The binder covers a largely hydrophobic surface on the strands of its target, a secreted protein, flanked by loops that include an acidic stretch. It is a 69-residue minibinder that meets this surface with its second and third helices. All structures and outcomes here come from computation, and no affinity has been measured.

Target sequence: MRMRRSLAAGLGAVTLLLALPASPASAADGEFRYRYVGTGGINLNGRLTDPESGVCIDIPETEGNNFPALAPQNLTDSAATVFLEAHCDGDVFFVMPPGRRLGDRLRFRSVVFS

Starting binder: SDDLFKAFFAALRAGDFRKAFAIFLKMIEAFAKRANDDDDDDDDDDEQKLLKKLFKEFKRMYKKHRKSS

This is the structural model for those sequences.
Amino acid sequence: MRMRRSLAAGLGAVTLLLALPASPASAADGEFRYRYVGTGGINLNGRLTDPESGVCIDIPETEGNNFPALAPQNLTDSAATVFLEAHCDGDVFFVMPPGRRLGDRLRFRSVVFS
Amino acid sequence: SDDLFKAFFAALRAGDFRKAFAIFLKMIEAFAKRANDDDDDDDDDDEQKLLKKLFKEFKRMYKKHRKSS
């Protein structure tokens, strides 16, 4: 079977950190808010509600496009670690304690909650 | 502190990457609690560098394990 067709699928590599399934027994309580750049350069609001802890979450509005999200606000009860790269890859990340808000200087494509 | 550090590397040596990652996230949470109590950038900067090195080592060993298995 030819797998080269699925540039958008990312099936083989999508789960490097997802190959480490934690028990999904817990979730951060609250919201993680962020802004993202939509078509035409318009800033829009995004959010994750009660996100699962222990697993990497790719910011959905940053997939397939070049622009990372910005202005994250961790309004959950858990630490959030934001990564510049998708799939919580690379070594460019920032730890956001509960309640931490950051401005436009921080750019990210994925997040994991403790 | 030192207990989490020891447990992290013990899990890595055992090849238990799920446990190692869970311990890493506990280190993150402990760091976040100290950052809330303290605004000293020097201490936070050193500890964040350590966290980045630990995560880099985790990923290196995980990739090596995948290729070996």

Each mutant carries one replacement in the binder and is compared with the incumbent, the best design so far.

Q: Would Leu25 to Met be predicted to bind better or worse than the incumbent?

A: Worse. Leu25, in helix 2, rests against the target's Gly54 and Val112 and makes a backbone hydrogen bond to Ser114. With Met, the binder cannot be placed reliably. Leucine's compact, branched shape probably suits this spot better than a flexible chain.

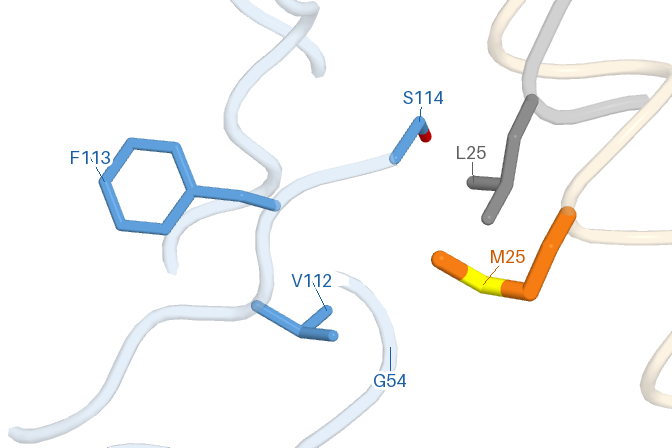
Leu25 to Met near the target's Gly54, Val112 and Ser114, with the old side chain gray, the new one orange and target residues blue. These views use one predicted model apiece and draw its polar contacts as dashes; some don't hold up in repeat predictions, and the text doesn't count them.

Q: Is Phe58 to Ile good or bad for predicted binding?

A: Bad. Phe58, in helix 3, has no consistent contact with the target, yet the mutant's placement becomes uncertain. Contacts do not explain this, though the ring may support the binder's own fold.

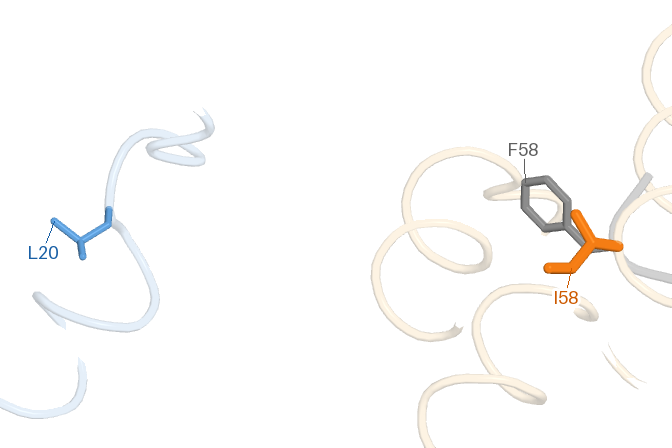
Phe58 to Ile, with the target's Leu20.

Q: Does Phe55 to Tyr compromise modelled binding?

A: No, it improves it, and the mutant becomes the incumbent. Phe55, in helix 3, lies against the target's Phe83 and Phe93. The binder shifts, and Tyr keeps both partners while hydrogen bonding to the backbone of the target's Cys88. Its hydroxyl likely adds a polar anchor without sacrificing aromatic packing.

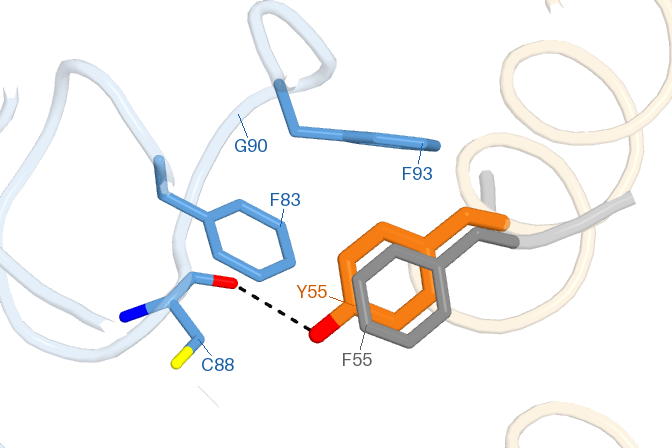
Phe55 to Tyr among the target's Phe83, Cys88, Gly90 and Phe93.

Q: Should Ile28 to Phe bind better or worse, by prediction?

A: Far worse. Ile28, in helix 2, sits on the target's Val95, and with Phe no dependable binding position emerges. The ring is probably too bulky where the helix lies against the strand.

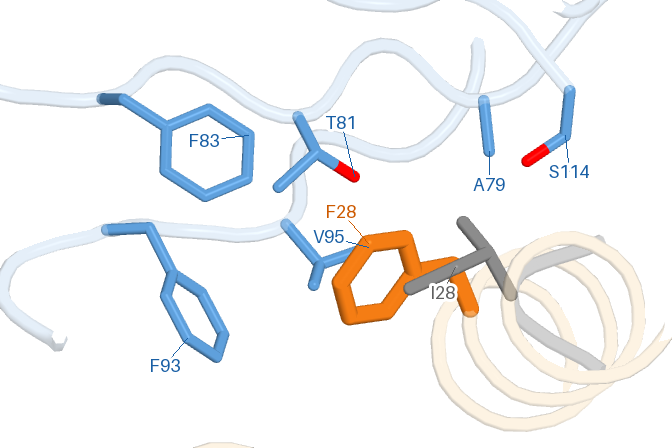
Ile28 to Phe near the target's Thr81, Phe83, Phe93 and Val95.

Q: Good or bad for computed binding: Ala35 to Ile?

A: Very good, and Ile35 joins Tyr55 in the incumbent. Ala35, in helix 2, only grazes the target's Pro97. Ile settles against it as the binder moves, so the larger nonpolar side chain seems to fill space that alanine leaves empty.

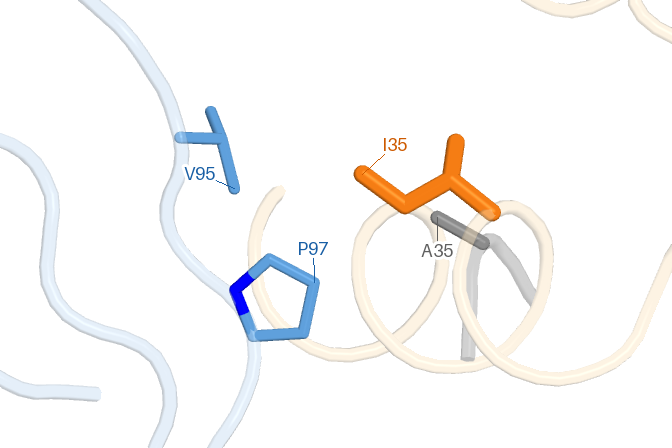
Ala35 to Ile beside the target's Val95 and Pro97.

Q: Is Phe31 to Ile expected to compromise binding?

A: Yes. Phe31, in helix 2, touches the target's Val95, which the shorter Ile apparently cannot reach. The binder repositions, bringing its Ile28 against the target's Thr81 and its Leu51 against Phe93, but its Lys52 loses a hydrogen bond to the Phe93 backbone. The gains do not appear to offset the losses.

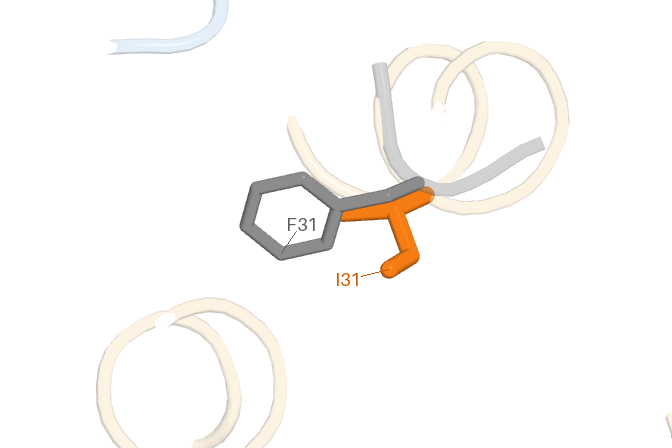
Phe31 to Ile, with the old binder overlaid on the new pose and no target residue near enough to draw.

Q: Would Lys52 to Phe raise or lower predicted binding?

A: It lowers it sharply. Lys52, in helix 3, both leans on the target's Phe93 and hydrogen bonds to its backbone. Phe keeps the nonpolar contact in a shifted complex, but its ring cannot make that bond. The missing polar group, the added bulk or both may be responsible.

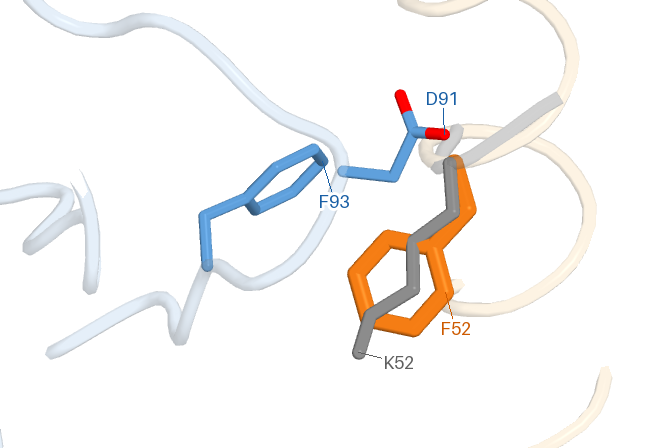
Lys52 to Phe beside the target's Asp91 and Phe93.

Q: Is Leu51 to Ile good or bad for modelled binding?

A: Bad. Leu51, in helix 3, just brushes the target's Phe93, whereas Ile presses against it and the binder moves. Closer contact may disturb the fit elsewhere, although the contacts show no clear cause.

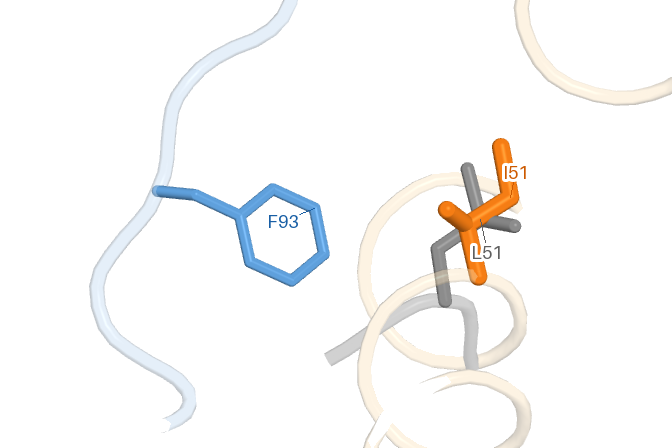
Leu51 to Ile next to the target's Phe93.

Q: Does Lys59 to Tyr compromise predicted binding?

A: Yes, it does. Lys59, in helix 3, lies against the target's Asp89 and forms a salt bridge with it. Tyr stays against Asp89 but offers a neutral hydrogen bond instead. As the binder shifts, its Phe24 gains the target's Phe93 and its Tyr55 gains Gly90. Despite these additions, the large ring may fit the loop poorly.

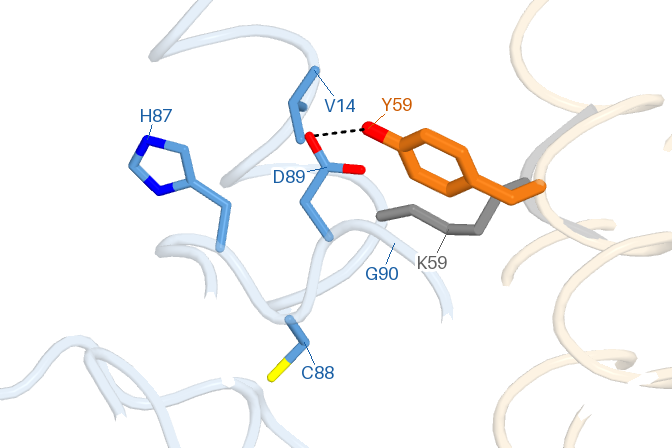
Lys59 to Tyr near the target's His87, Cys88, Asp89 and Gly90.

Q: Would Leu51 to Met be expected to bind better or worse?

A: Worse. Like Ile, Met turns a glancing touch on the target's Phe93 into firm contact and displaces the binder. The hydrogen bond to the Phe93 backbone passes from the binder's Lys52 to its Gln48. Both replacements suggest that pressing harder here unsettles the interface.

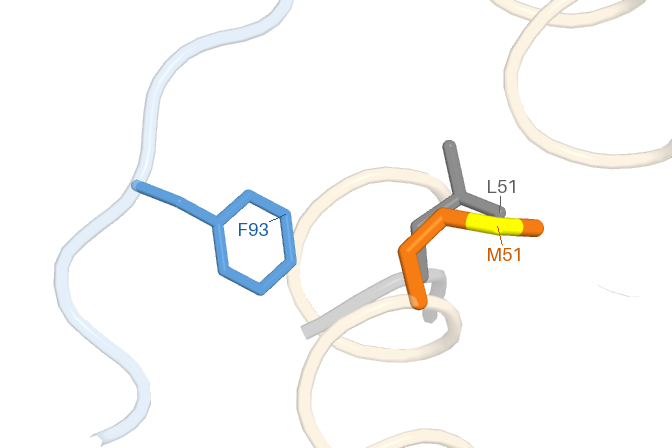
Leu51 to Met next to the target's Phe93.

Q: Good or bad for predicted binding: Lys59 to Leu?

A: Good, and Leu59 is carried forward. Leu gives up the salt bridge to the target's Asp89 and rests on Gly90. In the adjusted complex, the binder's Lys63 takes over that bridge, its Phe17 meets the target's Leu17, and its Phe24 meets Phe93. Since Tyr also loses the charge and gains the Phe24 contact, the advantage may lie in leucine's smaller size and the new charge pairing.

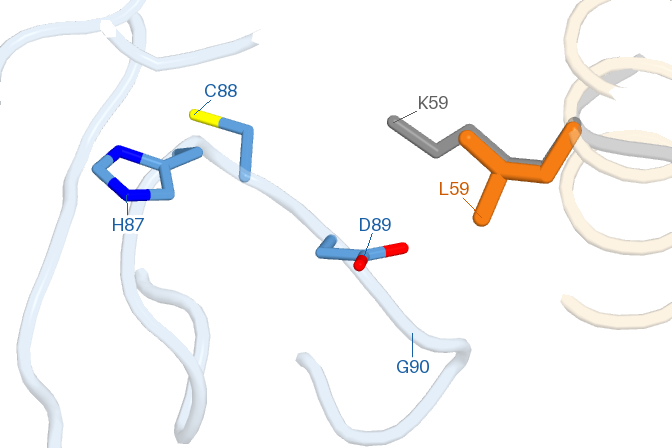
Lys59 to Leu near the target's His87, Cys88, Asp89 and Gly90.

Q: Does Asp39 to Ala compromise computed binding?

A: No, it roughly matches the incumbent, which stays. Neither side chain at this binder loop position engages the target consistently, so the charge seems dispensable. The binder's Phe17 leaves the target's Leu17 at no evident cost.

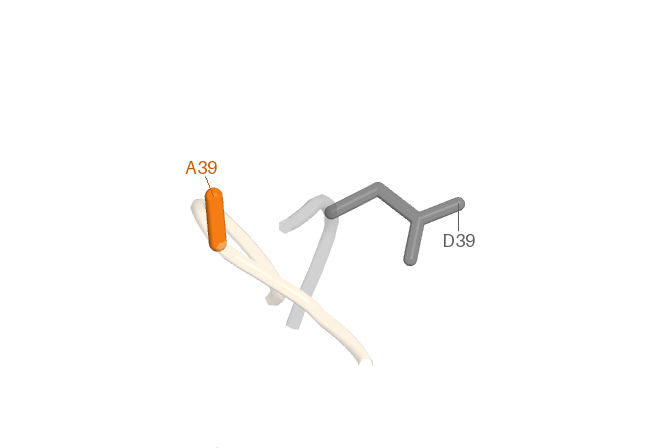
Asp39 to Ala, with the old binder overlaid on the new pose and no target residue near enough to draw.

Q: Would Lys63 to Arg be predicted to bind better or worse?

A: Neither; it is about the same and is not kept. Both side chains reach from helix 3 to form a salt bridge with the target's Asp89, so either positive group appears to serve. The binder's Phe17 and Tyr62 lose the target's Leu17, and its Phe21 loses Leu18.

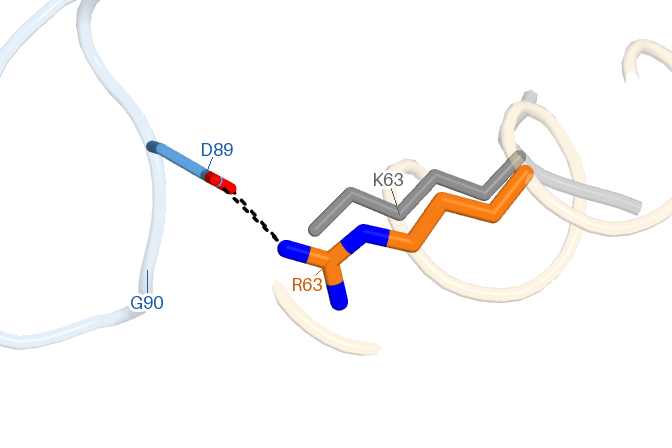
Lys63 to Arg beside the target's Asp89 and Gly90.

Q: Is Lys52 to Ser good or bad for expected binding?

A: Neither, so Lys remains. Ser still touches the target's Phe93 but hydrogen bonds to the backbone of Asp91 instead. The binder's Phe17 and Phe21 again lose the target's Leu17 and Leu18. Set beside the Phe mutant, this suggests that position 52 needs a slim, hydrogen-bonding side chain more than a charge.

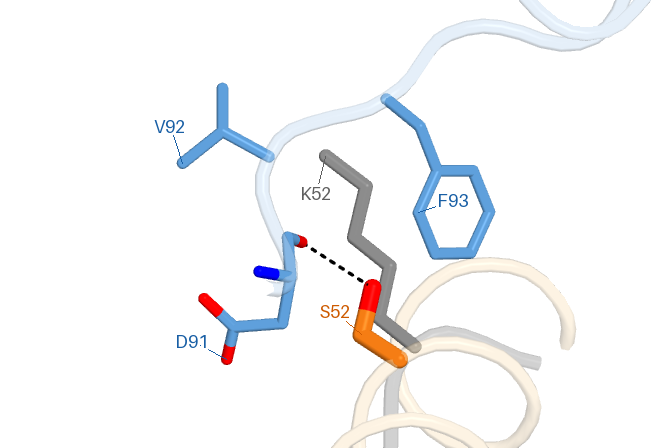
Lys52 to Ser beside the target's Asp91, Val92 and Phe93.

Q: Does Arg18 to Glu compromise modelled binding?

A: No, it comes out about level, and the incumbent stands. Arg18, in helix 2, lies on the target's Leu20, while Glu finds no lasting partner. The binder's Phe17, Phe21 and Tyr62 also lose their contacts with the target's Leu17 and Leu18. That helical patch seems to contribute little.

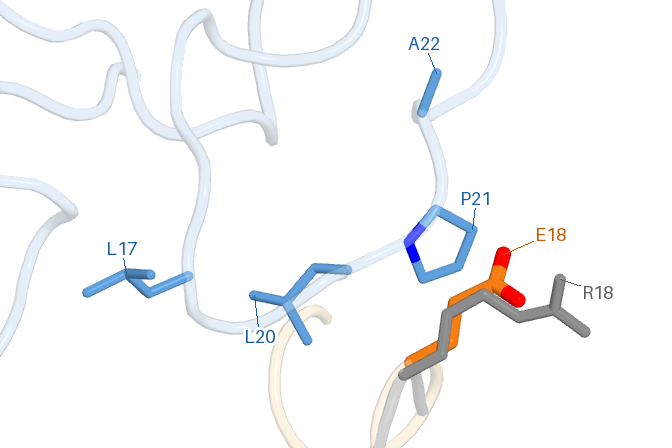
Arg18 to Glu near the target's Leu17, Leu20, Pro21 and Ala22.

Q: Would Tyr62 to Leu make predicted binding better or worse?

A: Neither, and the incumbent is unchanged. Tyr62, in helix 3, touches the target's Leu17, but Leu makes no regular contact. The binder's Phe17, Arg18 and Phe21 also release the target's Leu17, Leu20 and Leu18, respectively, again suggesting that this patch is peripheral.

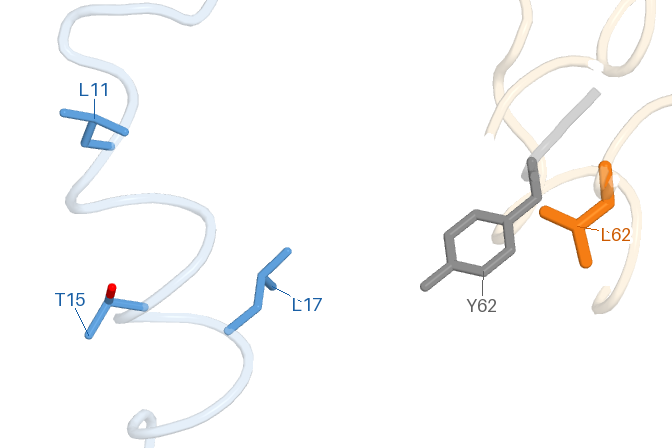
Tyr62 to Leu near the target's Leu11, Thr15 and Leu17.

The best design overall combines Phe55 to Tyr, Ala35 to Ile and Lys59 to Leu. It is predicted to bind far better than the starting binder, with a confidently modelled interface.

Final binder: SDDLFKAFFAALRAGDFRKAFAIFLKMIEAFAKRINDDDDDDDDDDEQKLLKKLYKEFLRMYKKHRKSS

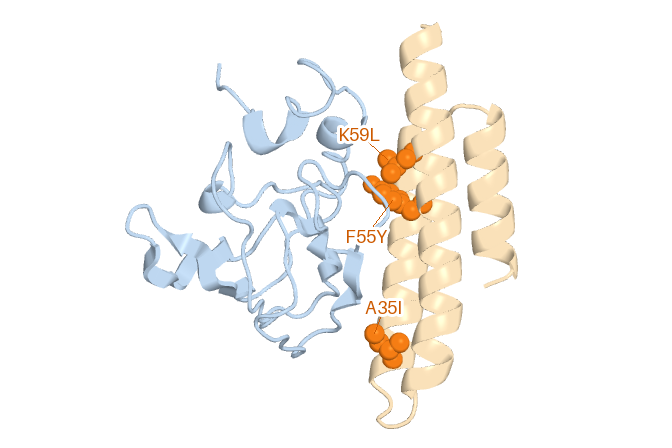
The final complex, with the target pale blue, the binder pale orange and the side chains that differ from the start as orange spheres.

For this target, the predictions favor closely fitted hydrophobic side chains along helix 2: Leu25 on the target's Gly54 and Val112, Ile28 and Phe31 on Val95, and Ile35 on Pro97. In helix 3, they favor Tyr55 against the target's Phe83 and Phe93, with its hydroxyl reaching the Cys88 backbone. They also favor a hydrogen-bonding Lys or Ser at 52, Leu at 59 over the target's Gly90, and Lys or Arg at 63 facing Asp89.

The replacements to avoid, by these predictions, are aromatic rings at binder positions 28, 52 and 59, Met at 25, Ile in place of Phe31 or Phe58, and Ile or Met in place of Leu51. Binder positions 18, 39 and 62 tolerate the changes tried, and contacts with the target's Leu17, Leu18 and Leu20 appear optional.